The target is a glutaredoxin, a small thiol redox protein, from an unclassified member of the Kyanoviridae. Its binding site spans strands, a helix and nearby loops, mixing hydrophobic side chains with several aspartates. The binder is a 119-residue nanobody, numbered sequentially rather than by an antibody scheme. All structures and outcomes here are computed predictions, not laboratory measurements.

Target sequence: MKVFTVYSKNGCPYCTKVVSALQLAELQYVELKLDRDFDKNQFYADFGQGSTFPQVSVDGKTIGGCMETVKYLKENKLV

Starting nanobody, the first parent sequence: EVQLVESGGGLVQPGGSLRLSCAASGFYFYPAFMSWVRQAPGKGLEWVSYILHDSEYANYADSVKGRFTISRDNSKNTLYLQMNSLRAEDTASYYCARNKPGTGEPDVWGQGTLVTVSS

A model of the two together, with the target as the first chain:
């Protein structure tokens, strides 16, 4: 069973797009929010300085942002 | 400072049970992915169990599946390992680890807690 984790923030259109794609595909996901579940220091420590939102992981391993996630879904026949 | 502190190890008879705890501090626990890893005397590290952000998303090594349960209490920043139907081959030091979401590899380790299963 694949579980997606979306590292997100408010006011982020690509974050909204990723979550919508996962919802439409009826996949299991958790959306974590900046300043609710983590801060920028932890975000940059986990993903690298200069990283942007969203960051998405599958079963604990990062696959990338919105475009990488959509590509992942297509390549793995999850959509 | 980032810290993981295990407890709950001890001597137990075959068929018995133990519950290990791991107290976490110095980082945001809820987004962190956590694991238990064990090392039998004179052997290498063996991955035991992995848990994502809550207890519904757990995986186990075949050697412990059905006998061990990983869980977490995010309000207490604590990871647990419930070990049932213990066997002599489960004798090991058990380590709590935090897994980095980028690589999936452990980046923070506890000191370990010794579990001895002996008749």
């Amino acid at each position: 069973m694949k579980v997606f984790t979306v590292y997100s923030k408010n006011g982020c259109p690509y974050c909204t797009k990723v979550v919508s794609a996962l919802q439409l595909a009826e996949l299991q996901y958790v959306e974590l929010k900046l300043d609710r579940d983590f801060d920028k220091n932890q975000f940059y420590a986990d993903f690298g300085q200069g990283s942007t939102f969203p960051q998405v992981s599958v079963d604990g391993k990062t696959i990338g942002g919105c475009m990488e996630t959509v590509k992942y879904l297509k390549e793995n026949k999850l959509v | 400072e980032v810290q993981l502190v295990e407890s709950g190890g001890g001597l137990v008879q075959p068929g018995g049970s133990l519950r290990l705890s791991c107290a976490a501090s110095g980082f945001y626990f809820y987004p962190a992915f956590m694991s238990w890893v064990r090392q039998a005397p004179g052997k290498g590290l063996e991955w035991v169990s992995y848990i994502l952000h809550d207890s519904e998303y757990a995986n186990y090594a075949d050697s412990v599946k059905g006998r061990f349960t990983i869980s977490r209490d995010n309000s207490k920043n604590t990871l647990y390992l419930q070990m049932n139907s213990l066997r002599a081959e489960d004798t090991a030091s058990y380590y709590c680890a935090r897994n980095k979401p980028g690589t999936g590899e452990p980046d923070v380790w506890g000191q370990g807690t010794l579990v001895t299963v002996s008749s």

The first mutant changes the binder's F to W at position 33, H to F at 53 and T to S at 103. F33, in CDR1, rests on target T5 and G60, and H53, in CDR2, on target V30; T103, in CDR3, has no steady partner. The mutant is predicted to bind worse. It cannot be placed reliably, so contacts offer no explanation.

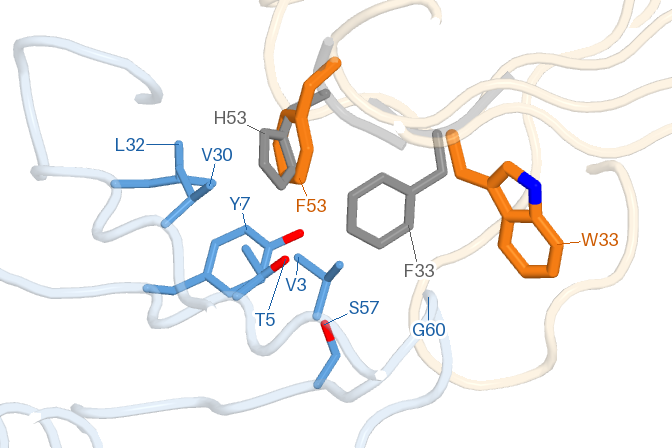
Binder F to W at 33 and H to F at 53, with old side chains gray, new ones orange and target residues, including T5, V30 and G60, blue. Each close-up shows one of several predicted models, with close polar atoms joined by dashes; the text follows the consensus of the predictions, so the two can differ.

The second mutant combines F to I at position 33, K to R at 100 and G to L at 102. F33 meets target T5 and G60; in CDR3, K100 lies against target D46, while G102 grazes target D46, K61 and T62. The combination is expected to enhance affinity greatly and becomes the parent sequence. I33 retains target G60, R100 hydrogen-bonds to the backbone of target A45 and D46, and L102 covers target F47 and T62, with a backbone hydrogen bond to the latter. Arginine's reach and leucine's nonpolar bulk probably anchor CDR3, although no substitution is isolated.

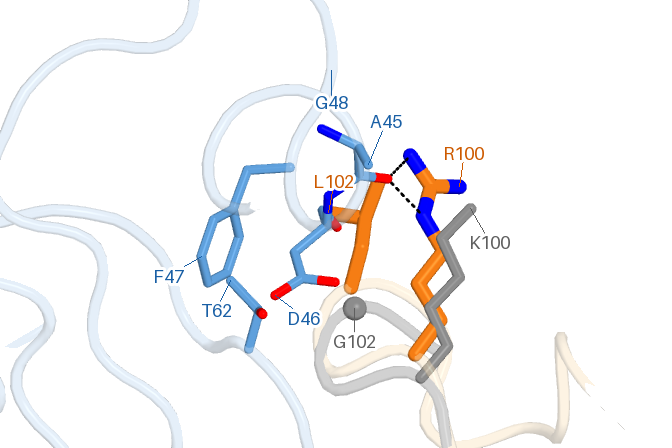
Binder K to R at 100 and G to L at 102, beside target A45, D46, F47 and T62.

Next come Y to I at position 57, a CDR2 residue touching target V3, and R to N at 100, which bonds to target A45 and D46. Predicted binding is much worse. I57 keeps its contact and binder H53 gains target T5, but N100 only brushes the surface and binder L102 loses target F47. Asparagine may be too short to secure the loop.

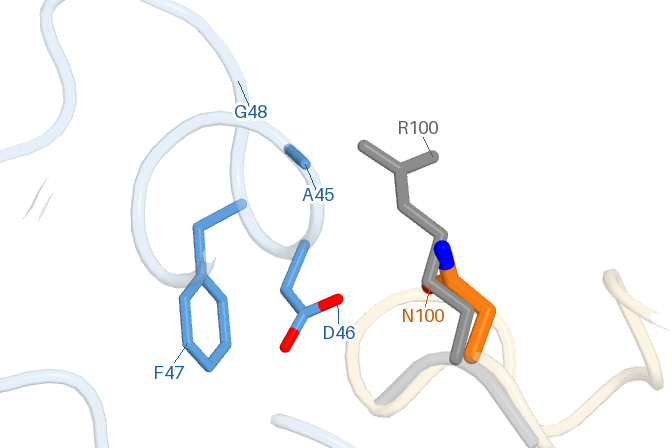
Binder R to N at 100, near target A45 and D46.

Another mutant carries I to F at position 33, H to F at 53 and L to G at 102, replacing residues that contact target G60, V30, and F47 with T62, respectively. This is expected to reduce affinity sharply. No dependable complex emerges, though losing the leucine's hydrophobic surface plausibly contributes.

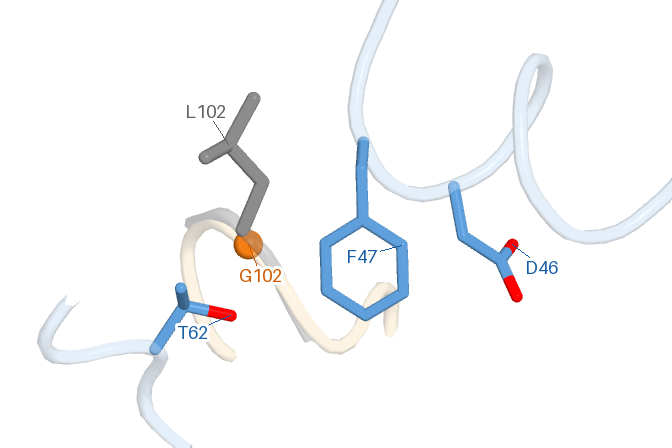
Binder L to G at 102, with target D46, F47 and T62.

The fifth mutant has P to W at position 31, I to S at 33 and L to Y at 52. P31 touches target L32, I33 target G60, and L52 target V3 and D59. It is predicted to bind far worse. Its placement is uncertain, so crowding by the new aromatic rings is only a conjecture.

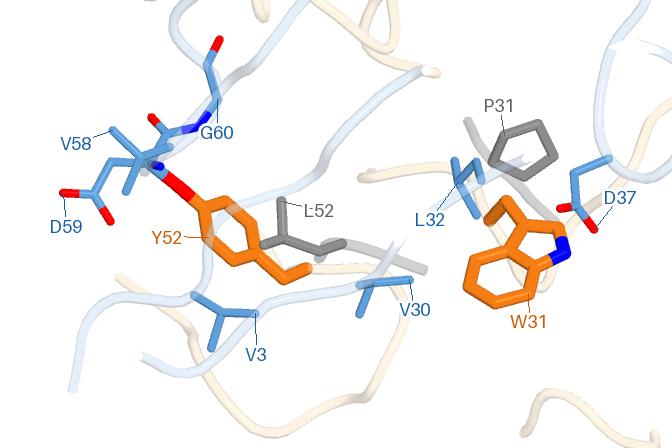
Binder L to Y at 52 and P to W at 31, near target V3, L32 and D59.

Substituting I to L at position 33 and H to S at 53 alters the residues facing target G60 and V30. The pair is expected to reduce affinity greatly. Without a reliable structure, the cause remains unexplained.

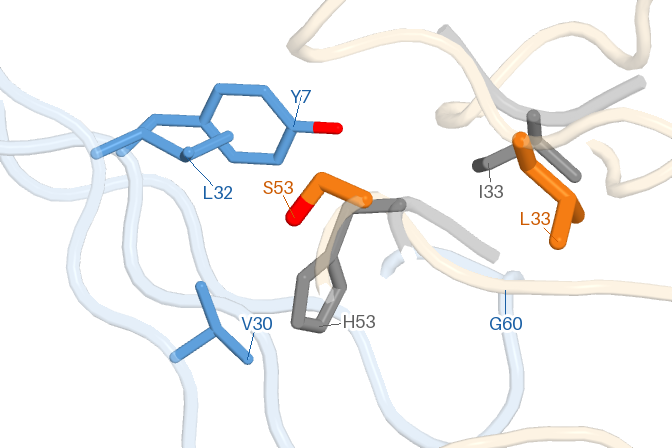
Binder I to L at 33 and H to S at 53, beside target V30 and G60.

The seventh mutant joins Y to F at position 30, Y to L at 57 and R to K at 100. Y30 lies on target L32 and D37, Y57 on target V3, and R100 bonds to target A45 and D46. It is predicted to bind much worse. F30 and L57 preserve their packing and binder H53 gains target T5, but K100 lacks arginine's hydrogen bonds. Positive charge alone may be insufficient here, though the tyrosine substitutions could also matter.

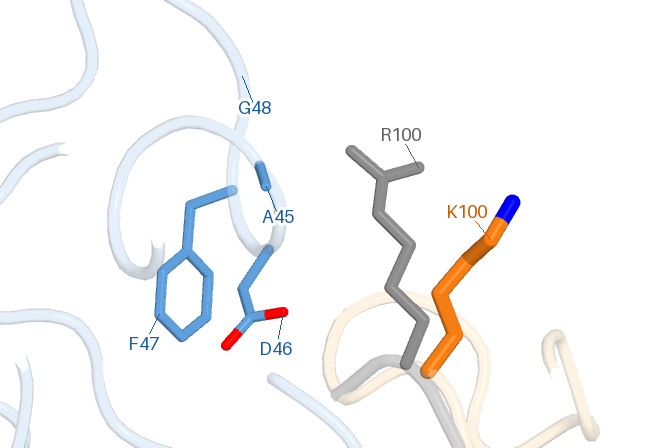
Binder R to K at 100, near target A45 and D46.

In CDR1, Y to L at position 28 and Y to V at 30 replace one ring lying across target D37, F38 and D39 and another on target L32 and D37. A large reduction in affinity is expected. The binding arrangement is unresolved; smaller aliphatic side chains may cover this patch poorly.

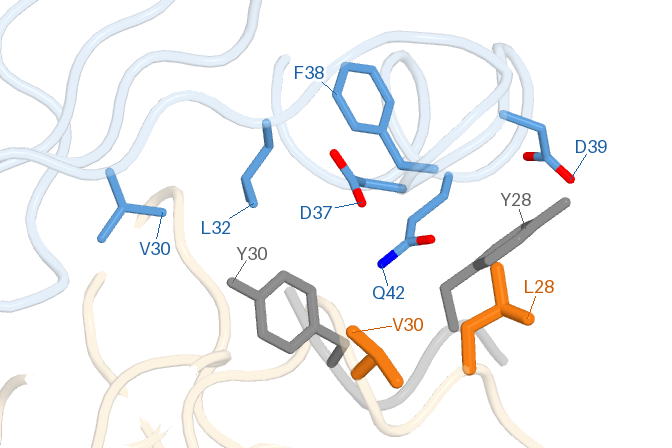
Binder Y to L at 28 and Y to V at 30, with target L32, D37, F38 and D39.

In CDR3, N to L at position 99 accompanies P to A at 101. N99 has no stable contact, whereas P101 sits against target Y7, D46 and F47 and hydrogen-bonds to target T62. This mutant is predicted to bind better and becomes the parent sequence. L99 only skims target D46, but the backbones of binder A101 and L102 now bond to that residue, and binder Y50 bonds to the backbone of target D59. Some contacts disappear, including the bond from binder L102 to target T62. Replacing proline frees a backbone NH, which may help the loop settle, though either substitution could contribute.

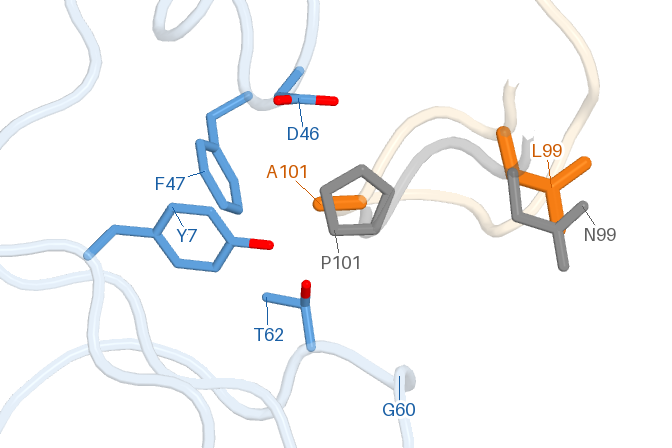
Binder P to A at 101 and N to L at 99, near target D46, F47 and T62.

The tenth mutant pairs Y to I at position 57 with D to G at 107. Y57 now bonds to target Q28 besides touching target V3, and D107, in CDR3, grazes target A45. The pair is expected to reduce affinity. I57 meets target V3 and D59 without the hydrogen bond, G107 has no steady partner, and binder R100 loses its bond to target A45. These missing polar links may explain the decline.

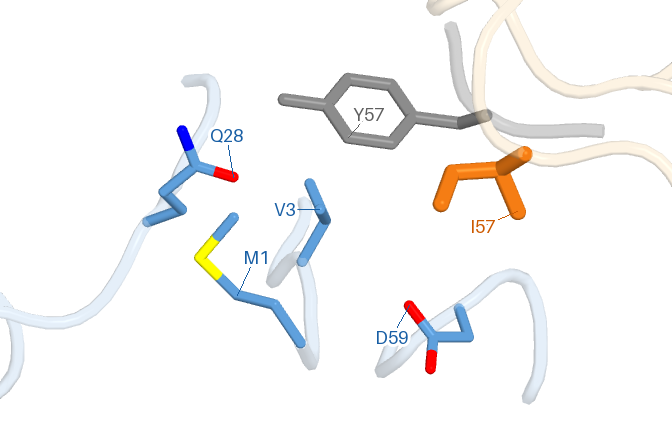
Binder Y to I at 57, with target V3, Q28 and D59.

With L to T at position 102 and D to P at 107, the residues replaced are the leucine contacting target D46, F47 and T62 and the aspartate near target A45. The mutant is predicted to bind far worse. No trustworthy placement results; reduced hydrophobic cover or a proline-constrained loop could be responsible.

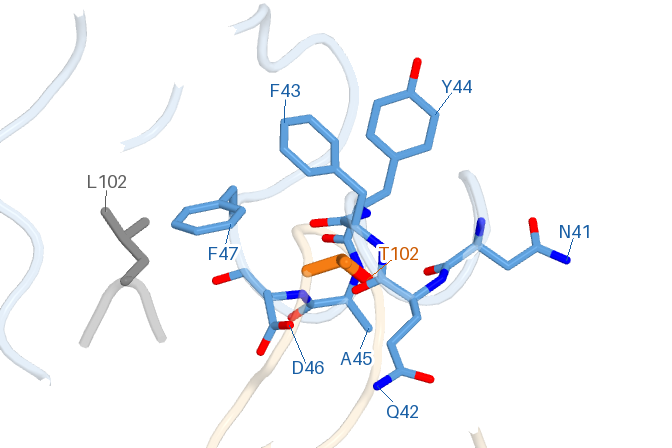
Binder L to T at 102, overlaid on the parent's pose, near target D46 and F47.

The twelfth mutant makes S to N at position 55, which has no steady contact, and D to L at 107, at the edge of target A45. It is expected to enhance affinity, and both substitutions pass into the parent sequence. N55 remains unengaged, while L107 rests on target A45 and binder R98 forms a salt bridge with target D46. Removing a negative charge near that aspartate probably favors the pairing, although N55 may contribute.

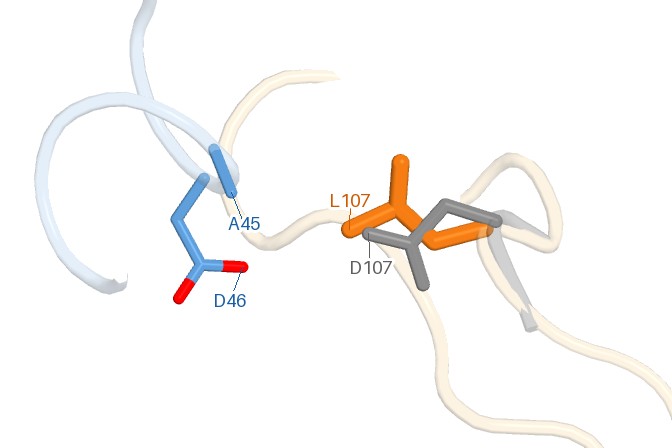
Binder D to L at 107, beside target A45 and D46.

Next are Y to F at position 30, L to Y at 52 and A to Y at 101. Y30 contacts target L32 and D37, L52 target D59 and G60, and A101 target D46, F47 and T62. Binding is predicted to be much worse. The complex is poorly defined, but tyrosine may be too bulky where CDR3 approaches so closely.

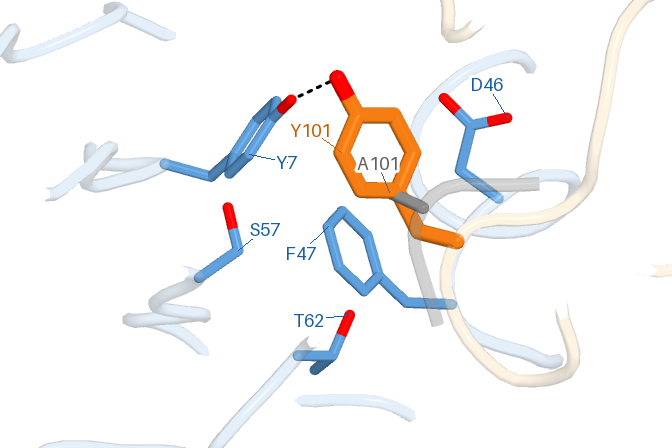
Binder A to Y at 101, among target Y7, D46, F47 and T62.

Another mutant combines Y to L at position 28, Y to I at 57 and L to M at 102. Y28 spans target D37, F38, D39 and Q42, Y57 meets target V3 and Q28, and L102 contacts target D46, F47 and T62. This is expected to reduce affinity substantially. L28 gives up both target aspartates, I57 the bond to target Q28, and M102 the contact with target T62, suggesting cumulative losses across all three loops.

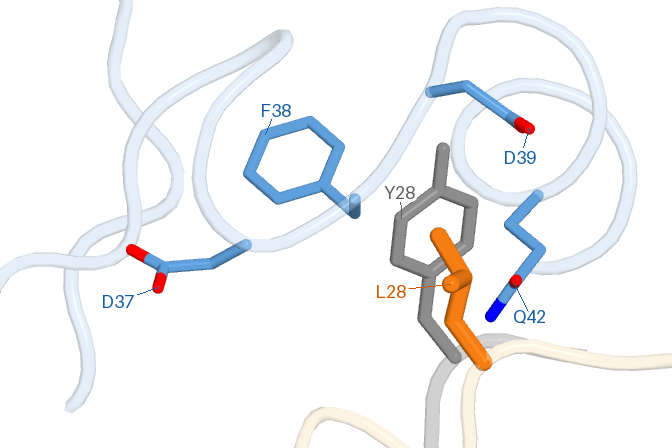
Binder Y to L at 28, with target D37, F38, D39 and Q42.

Substituting Y to H at position 28 and A to F at 101 affects that same CDR1 patch and the contacts with target D46, F47 and T62. The mutant is predicted to bind far worse. Its orientation is uncertain, but the result again fits limited room at binder position 101.

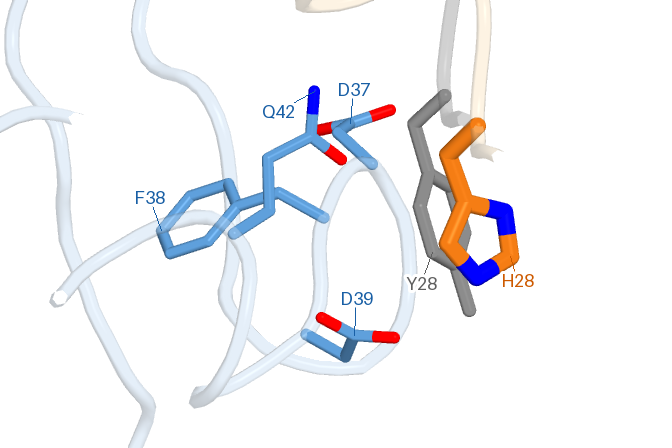
Binder Y to H at 28, near target D37, F38, D39 and Q42.

The sixteenth mutant carries Y to T at position 30, which touches target L32 and D37, and L to V at 52, which touches target D59 and G60. It is expected to reduce affinity. T30 has no lasting contact and V52 scarcely reaches its partners, suggesting that both are too short.

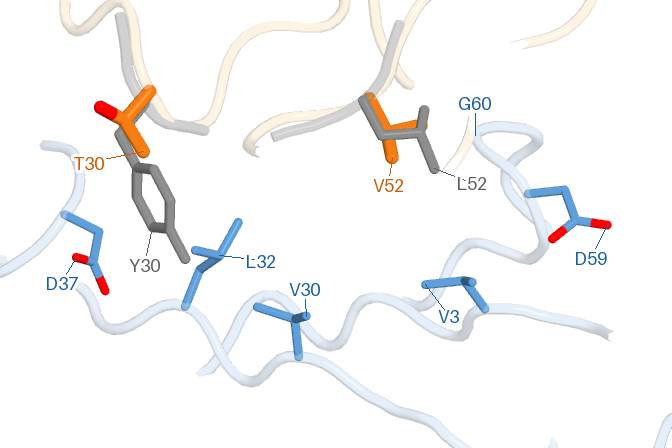
Binder L to V at 52 and Y to T at 30, beside target L32, D37, D59 and G60.

The best design overall is the twelfth mutant, predicted to bind far better than the start. It carries I33, N55, L99, R100, A101, L102 and L107.

Final sequence: EVQLVESGGGLVQPGGSLRLSCAASGFYFYPAIMSWVRQAPGKGLEWVSYILHDNEYANYADSVKGRFTISRDNSKNTLYLQMNSLRAEDTASYYCARLRALTGEPLVWGQGTLVTVSS

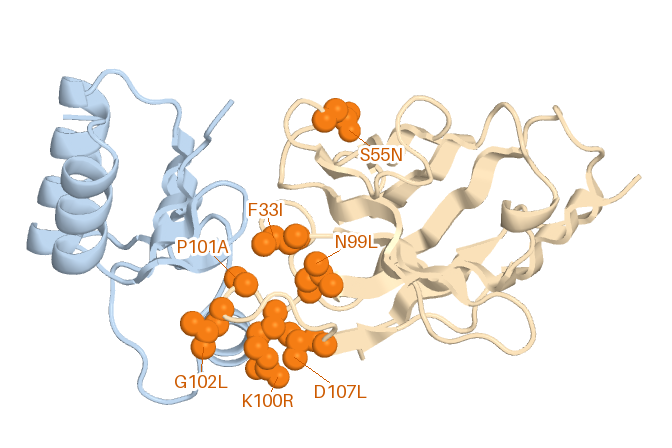
The final complex, with the target pale blue, the binder pale orange and side chains differing from the start as orange spheres.

Against this target, the predictions favor a CDR3 fitted closely to target A45, D46, F47 and T62. On the binder, that means arginine at 100 for hydrogen bonding, a small residue at 101, leucines at 102 and 107 for packing, and R98 for charge pairing. They also favor binder tyrosines at 28 and 30 over target L32 and D37 to D39, aliphatic I33 and L52 beside target G60, H53 on target V30, and Y50 and Y57 bonding to target D59 and Q28. Because substitutions always come in groups, these preferences remain inferences. The predictions argue against aromatic rings at binder positions 52 and 101, shorter replacements for the contacting tyrosines or R100, and negative charge near target D46.